# Mutations in a minibinder against a ubiquinone biosynthesis protein

The target was a ubiquinone biosynthesis protein from Pseudomonadota.

Target sequence: MGDLSFQQQACTLSLEEGLIEYRSYLQMNNKKQLKDAPYSSIIRDHDITHVIFGLDTSLEQESLLDSWLFSGASWKLKDLLAYGKLPELKELNKYLGREVGYVRLIGMVISLIPKKILIWKRARRMKKKWPFKSYEEYLKMRICDIRDEFGIKILLPEERKIKNPVIWSGLI

Starting binder sequence: NDDDDDDDEKYIIMAFLEALFPFLKRLLIQIYYKKKDDSESKKKIEFLEKILEAIKEIANEILAEDN

A model of the two together, with the target as the first chain:
């Protein structure tokens, strides 16, 4: 699978079109697509950050997304906790701890520190932080225009490339 | 100029804060899931929430122009 359109800095898809692409990518890769409960947008809010920060669903890119959220997004603690409280994520985290091992997962995070430093440097240069919960006005804007407005420079393909990715599937 | 070493220290501190934040977040979530509704659990939740907010504020200050 090649790079997604929203993983290109100059992506001309709207934010909502990028969300559709991201969710189609999950379906094509047989990944469970979590669905929001009624009157909740927690999963959509998180999926949107994959789009705007140009990251896919690999374990390494999820960890890089954490760096973008930590340094480049405006959020309330309760909203981040709501995502982490999802039962599906709790079960996934238990599965990863068992099948991959917490030591290997921690080692993966440590190995990403050079890339995380690049993210923190770029987040420092942003014109304003990404509004984690209040992005409705941006849904129909082109991703490239949003990135220009916020001063977001996503990682280039070579910058996000993983030398030794964590592999955990029993299928291959 | 306090220079390039100051920037390196900022990113070392950021790496520490980013490692600490999810650890404390997970601890807080575990307290929530145990569903103990007593004053000690409420105090632990309040304390961890304050620490997580402080970490967030420190990270913002380290990165400077976040506003």
């Amino acid at each position: 699978m090649g790079d997604l359109s929203f993983q290109q800095q100059a992506c001309t898809l709207s934010l909502e079109e990028g969300l559709i692409e991201y969710r189609s990518y999950l379906q094509m890769n047989n990944k469970k697509q979590l669905k929001d409960a009624p009157y909740s947008s927690i999963i959509r809010d998180h999926d949107i950050t994959h789009v705007i920060f140009g990251l896919d669903t690999s374990l390494e890119q999820e960890s890089l997304l954490d760096s973008w959220l930590f340094s480049g997004a405006s959020w309330k603690l309760k909203d981040l906790l709501a995502y982490g409280k999802l039962p599906e994520l709790k079960e996934l985290n238990k599965y990863l701890g068992r099948e991959v091992g917490y030591v290997r997962l921690i080692g993966m995070v440590i190995s990403l520190i050079p890339k995380k430093i690049l993210i923190w440097k770029r987040a420092r240069r942003m014109k304003k932080k990404w509004p984690f919960k209040s992005y409705e006005e941006y849904l129909k804007m082109r991703i490239c225009d949003i990135r220009d407005e916020f001063g977001i420079k996503i990682l280039l393909p070579e910058e996000r490339k993983i030398k030794n990715p964590v592999i955990w599937s029993g299928l291959i | 100029n306090d220079d390039d070493d100051d920037d390196d220290e900022k990113y070392i501190i950021m790496a520490f804060l980013e490692a600490l934040f999810p650890f404390l977040k997970r601890l807080l979530i575990q307290i929530y899931y145990k569903k103990k509704d007593d004053s000690e659990s409420k105090k632990k939740i309040e304390f961890l929430e304050k620490i997580l907010e402080a970490i967030k504020e420190i990270a913002n200050e380290i990165l400077a122009e976040d506003n």

All structures and outcomes below were computed, and none was measured in a laboratory.

## Trial 1: E18W + I29T

Both mutations fell in the binder's first helix. Glu18 hydrogen-bonded to the target's Ser67 and Trp120, lay against Phe70 and formed a salt bridge with Lys116, while Ile29 rested on target Leu81, Gly84 and Lys85. The pair was predicted to weaken binding greatly, and no reliable complex emerged. Tryptophan could not have kept the salt bridge, and threonine offered less nonpolar surface, so either may have been responsible.

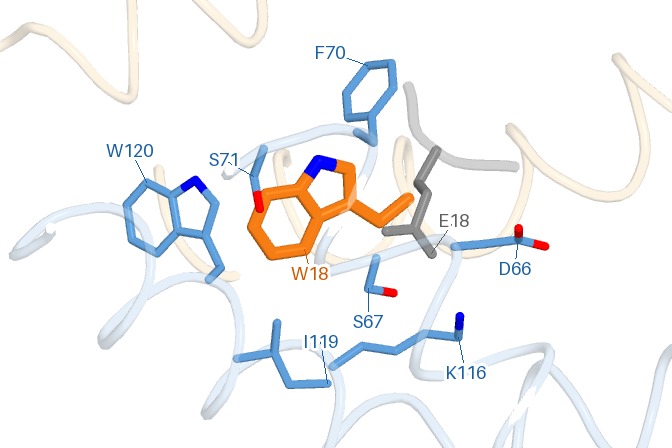
E18W near target Ser67, Phe70, Lys116 and Trp120, with the old side chain gray, the new one orange and target residues blue. In every panel, a dashed line is a polar contact in that particular model; a bond that most other predictions lack is treated as absent in the text.

## Trial 2: K56E + A59L

In the binder's second helix, Lys56 lay along target Trp75 and hydrogen-bonded to its backbone, and Ala59 sat against target Phe70. These mutations were predicted to weaken binding, leaving the binder's placement uncertain. Glutamate cannot donate a hydrogen bond to a backbone carbonyl, and leucine may have crowded Phe70.

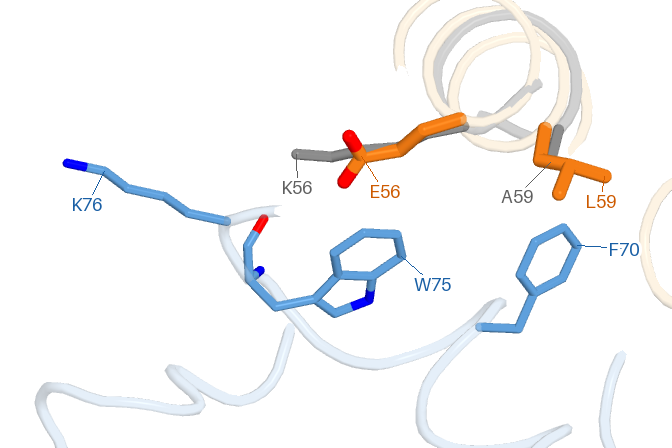
K56E and A59L laid onto the parent's pose, near target Phe70, Trp75 and Lys76.

## Trial 3: L17I + E49P + E65G

Binder Leu17 touched target Phe70, Glu49 in the second helix touched target Leu77, and Glu65 in the C-terminal tail had no stable partner. Predicted binding weakened sharply, with no dependable binding mode. Proline was a plausible culprit because it interrupts a helix's backbone hydrogen bonds, though its effect was not isolated.

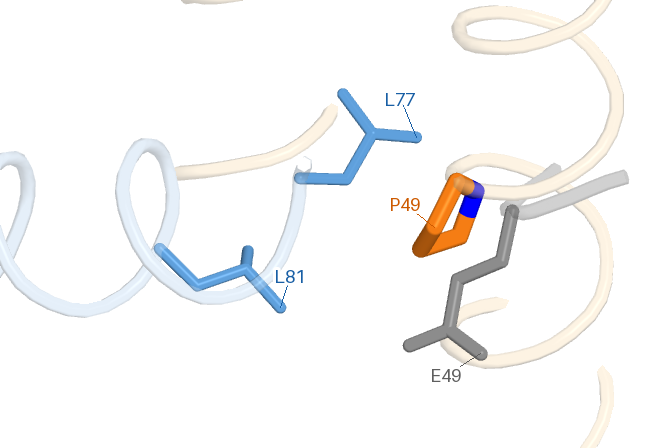
E49P beside target Leu77 and Leu81.

## Trial 4: L17F

This trial changed only binder Leu17, the first-helix neighbor of target Phe70. The mutation was predicted to weaken binding, and the complex could not be modelled with confidence. Since phenylalanine is also hydrophobic, the likely problem was fitting a broad, rigid ring into the space leucine had occupied.

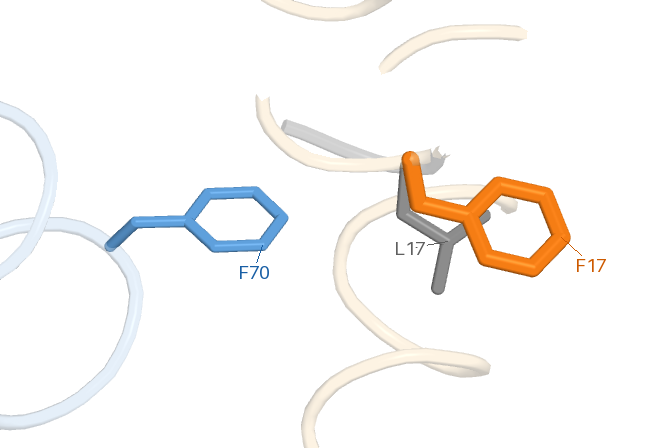
L17F beside target Phe70.

## Trial 5: E18K + E53M

Binder Glu18, the partner of target Ser67, Lys116 and Trp120, became positively charged, and Glu53, which only grazed target Leu77, became nonpolar. The variant was predicted to bind far more weakly and had no credible placement. Lysine would have faced a like charge in Lys116. Together with trial 1, this suggested a need for the carboxylate at position 18, although both trials included another mutation.

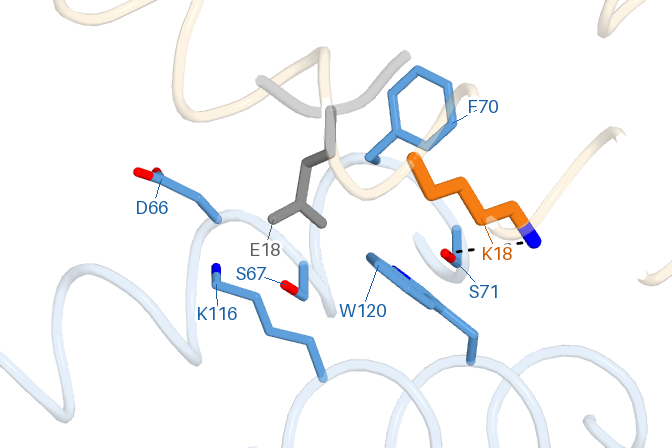
E18K among target Ser67, Phe70, Lys116 and Trp120.

## Trial 6: L52E + L63G

Two leucines of the binder's second helix were replaced: Leu52, which met target Leu77, and Leu63, which met target Ser71. A large weakening of binding was predicted, and the binder's position was unresolved. Glutamate put a charge where two leucines had met, while glycine removed a side chain and may have loosened the end of the helix.

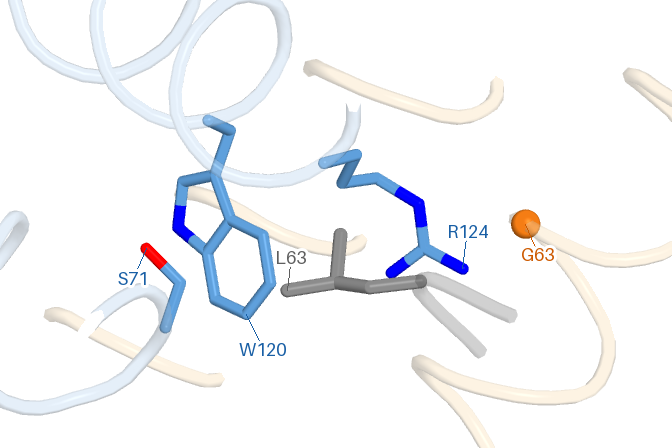
L63G near target Ser71, Trp120 and Arg124.

## Trial 7: K10R + N60D

Binder Lys10, in the first helix, lay close to the like-charged target Arg124. Asn60, in the second, hydrogen-bonded to Lys129 in a target loop. The mutations were predicted to strengthen binding, and this variant became the parent sequence.

Asp60 made a salt bridge with Lys129, whereas Arg10 still faced a like charge, so the new ion pair was the likelier source of the gain. Binder Lys56 also moved its backbone hydrogen bond from target Trp75 to Phe70, and Glu18 gained one to the Ser67 backbone. Target Arg124 exchanged its bonds with binder Asp7 and Tyr11 for a salt bridge with Asp5.

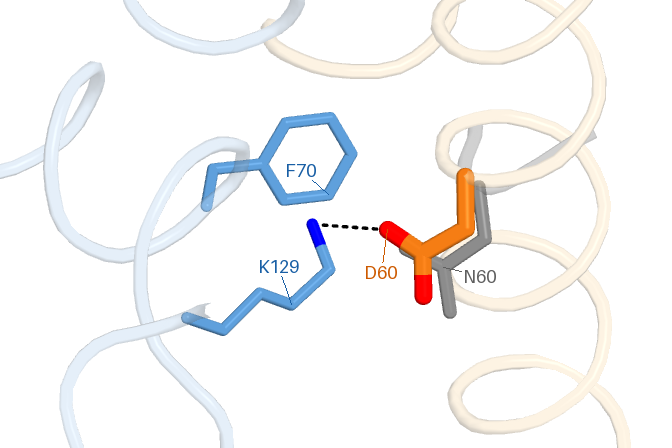
N60D with target Phe70 and Lys129.

## Trial 8: D6S + R10K + K56R

Asp6, in the binder's acidic N-terminal tail, formed a salt bridge with target Lys121, and Arg10 sat near target Arg124. Binder Lys56 lay on target Trp75 and bonded to the backbones of Phe70 and Ala73. Together the mutations were predicted to weaken binding.

Ser6 and Lys10 had no lasting contacts, and Arg56 bonded to the Trp75 backbone instead. Target Arg124 lost its links to binder Asp5, Leu63 and Glu65. These losses probably outweighed any relief of repulsion at position 10.

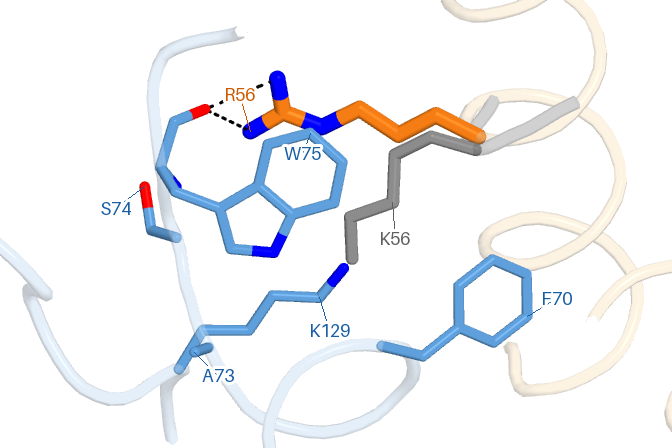
K56R near target Phe70, Ala73, Trp75 and Lys129.

## Trial 9: Y11L + L52F + D60K

Tyr11, in the binder's first helix, covered target Ile117, Trp120 and Lys121. Binder Leu52 touched target Leu77, and Asp60 paired with target Lys129. The combination was predicted to weaken binding severely and gave no trustworthy complex. Each mutation had a plausible cost: less coverage at position 11, crowding at 52 and charge repulsion at 60.

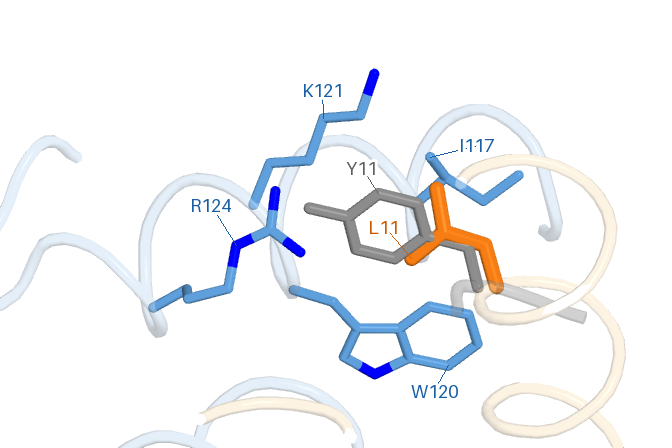
Y11L near target Ile117, Trp120, Lys121 and Arg124.

## Trial 10: L63I + E65L

Binder Leu63 rested against target Ser71 and Arg124, and both it and Glu65 made backbone hydrogen bonds with Arg124. Weaker binding was predicted for this pair.

Ile63 touched target Ser71, Trp120, Ala123 and Arg124, while Leu65 reached Met126 and Lys128. Both lost their hydrogen bonds, although binder Ile62 gained one to Arg124. The wider nonpolar contact apparently did not make up for the rearranged bonds or the lost acidic charge.

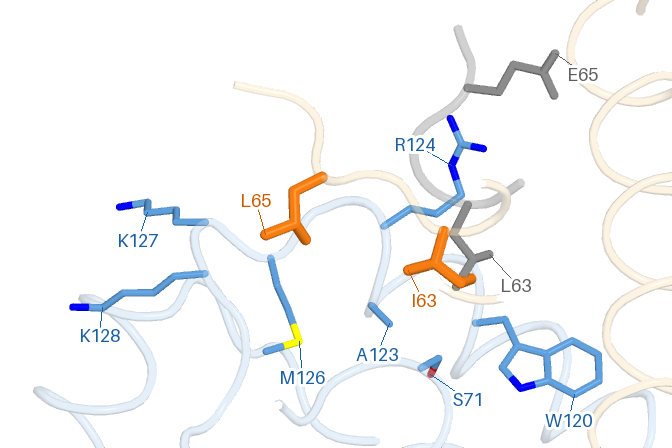
L63I and L65 from E65L, near target Ser71, Trp120, Arg124, Met126 and Lys128.

## Trial 11: L52A + D60N

This trial shortened binder Leu52, which leaned on target Leu77, and returned Asp60, the partner of target Lys129, to asparagine. It was predicted to weaken binding greatly.

Ala52 still touched Leu77, and Asn60 made a hydrogen bond in place of the salt bridge. Binder Lys56 switched back to the target's Trp75 backbone, and Phe21 lost target Leu80. The reversal agreed with a benefit from Asp60, but poorer filling at position 52 may also have contributed.

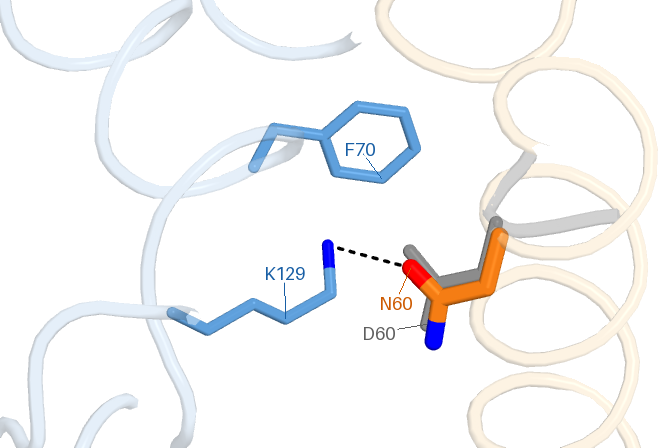
D60N with target Phe70 and Lys129.

## Trial 12: K25A + Y32E + D66P

Along the binder's first helix, Lys25 lay against target Leu81 and Tyr32 against target Lys85. The binder's Asp66, in its C-terminal tail, only brushed target Arg124. The three mutations were predicted to strengthen binding, and all passed into the parent sequence.

Glu32 formed a salt bridge with Lys85, while Ala25 and Pro66 made only marginal contact. The new charge pair was the most evident explanation, though it was never tested alone. The gain came despite the loss of the binder's Asp5 salt bridge and the bonds from Glu18 and Tyr33 to the target backbone.

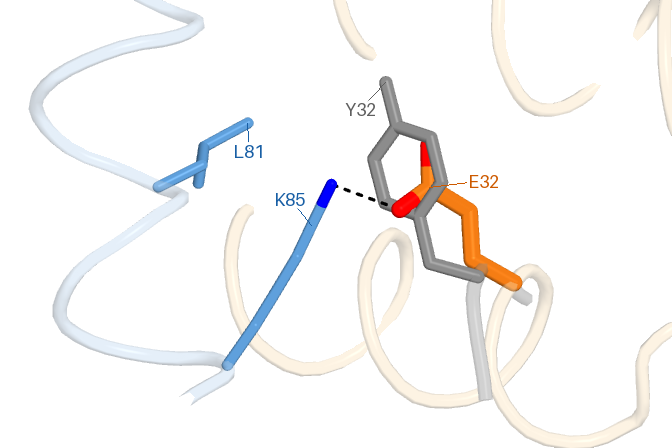
Y32E with target Leu81 and Lys85.

## Trial 13: P22F

Pro22 sat in the middle of the binder's first helix without any persistent target contact. Replacing it was predicted to strengthen binding, and Phe22 joined the parent sequence.

The new ring settled against the target's Asp66 and Phe70. Binder Phe21 also reached target Leu77, Asp2 met Arg125, and Glu32 lay closer along Lys85. This single mutation probably helped by covering unused target surface, and removing proline may also have steadied the helix.

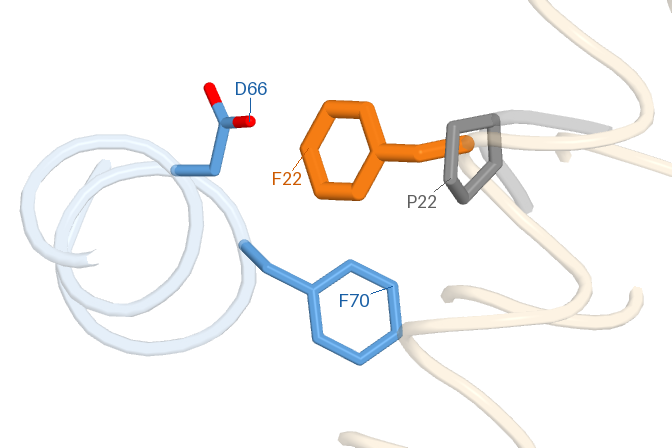
P22F with target Asp66 and Phe70.

## Trial 14: K56R + D60Y + L63A

Binder Lys56 bonded to the target's Phe70 backbone and lay on Trp75, Asp60 paired with target Lys129, and Leu63 touched target Trp120 and Arg124. Changing all three was predicted to weaken binding.

Arg56 again bonded to the Trp75 backbone, and Tyr60 touched Lys129 without offering an opposite charge. Ala63 kept only the backbone hydrogen bond to Arg124, and binder Asp2 lost contact with target Arg125. The cost could have come from any of the three mutations.

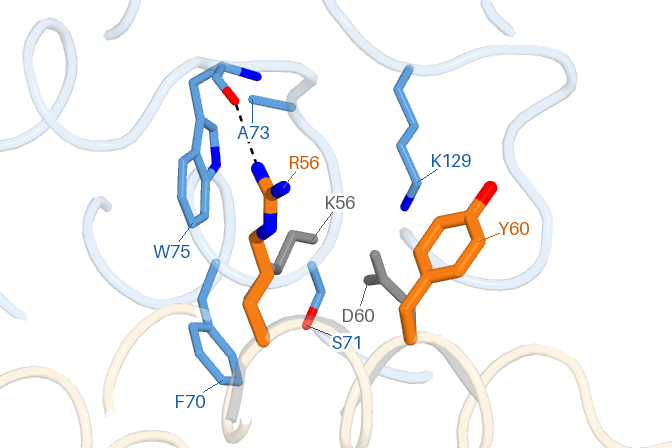
K56R and D60Y near target Phe70, Ala73, Trp75 and Lys129.

## Trial 15: L17M + F22Y

Binder Leu17 by now only skimmed target Phe70, while Phe22 covered the target's Asp66 and Phe70. Predicted binding was essentially unchanged, so the parent sequence was kept.

Met17 made fuller contact with Phe70, and Tyr22 retained the ring's contacts while adding a hydrogen bond to the Asp66 backbone. These additions brought no evident gain. Flexible methionine may have fitted where phenylalanine had not, and either aromatic ring seemed to serve at position 22.

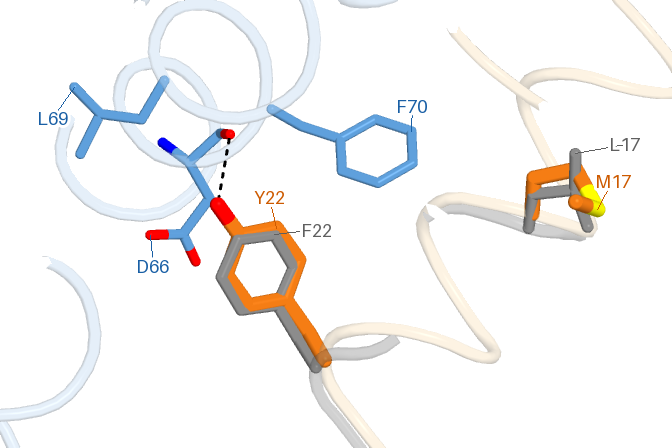
F22Y and L17M near target Asp66, Leu69 and Phe70.

## Trial 16: R26Y

Arg26, in the binder's first helix, hydrogen-bonded to target Asn93. The mutation was predicted to leave binding about the same and was not carried forward. Tyr26 gave up that bond and only grazed target Tyr102, while binder Asp2 and Asp3 lost contacts with target Arg125 and Lys121. These interactions therefore appeared dispensable.

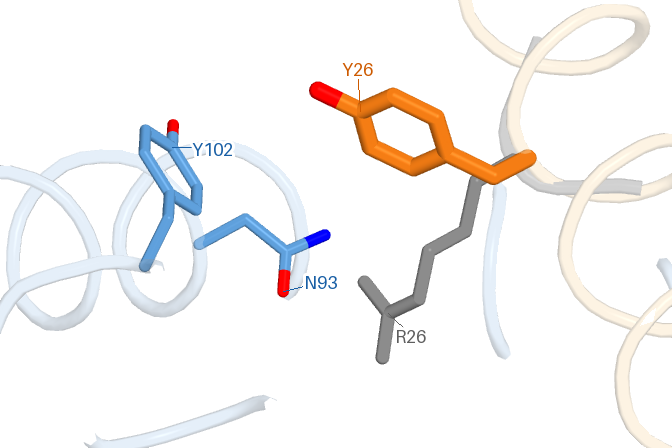
R26Y with target Asn93 and Tyr102.

## Trial 17: E53D + E65A

Binder Glu53 had only a glancing contact with target Leu77, and Glu65 made a backbone hydrogen bond with target Arg124. No appreciable change in binding was predicted, and the parent sequence stayed in place.

Asp53 remained marginal, Ala65 kept the hydrogen bond, and binder Ala25 came to rest on target Leu81. The bond at position 65 evidently did not need the acidic side chain.

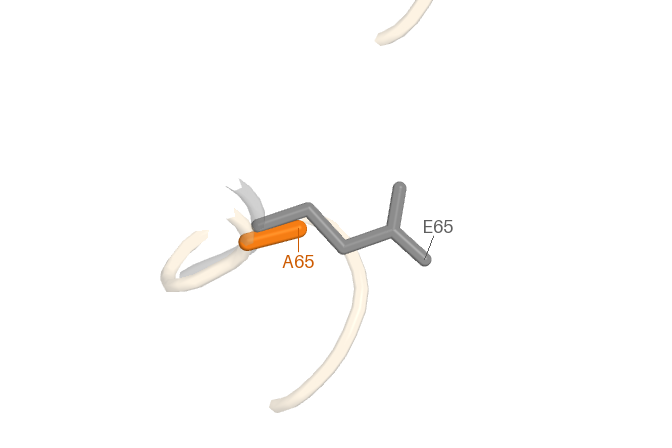
E65A, with no target residue close enough to be drawn.

## The final design

The best design came from trial 13 and carried K10R + P22F + K25A + Y32E + N60D + D66P. It was predicted to bind far more strongly than the starting sequence, with a confidently modelled interface.

Final binder sequence: NDDDDDDDERYIIMAFLEALFFFLARLLIQIEYKKKDDSESKKKIEFLEKILEAIKEIADEILAEPN

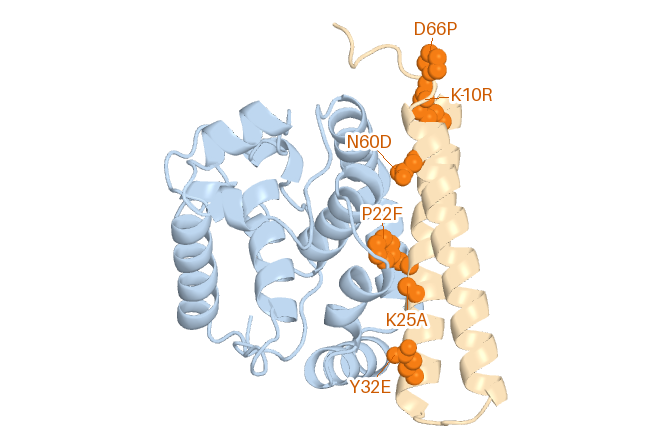
The whole final complex, with the target pale blue, the binder pale orange and side chains that differ from the start as orange spheres.

## What the predictions favor on this target

The predictions favored nonpolar side chains of the right size around target Phe70, Trp120 and Leu77. Binder Tyr11, Met14 and Ala15 covered Trp120, while Met14, Phe21, Phe22 and Ala59 surrounded Phe70. The best-isolated evidence supported an aromatic ring in place of proline at binder position 22 and argued against one at 17, where leucine or methionine served. Every variant that replaced Leu52 or Leu63 fared worse, though always alongside other mutations.

Around that patch, the predictions favored acidic side chains facing the target's lysines: binder Glu18 at Lys116, Glu32 at Lys85 and Asp60 at Lys129. The acidic N-terminal tail complemented target Arg124 and Arg125, although its pairings shifted between designs. Lysine appeared preferable to arginine or glutamate at binder position 56, where it reached the target's Phe70 backbone. Binder positions 26, 53 and 65 tolerated some change.

The changes to avoid, by these predictions, were removing or reversing the charges at binder positions 18 and 60, resizing the side chains at 52 and 63, and placing proline within a helix. Added contacts alone did not reliably strengthen predicted binding.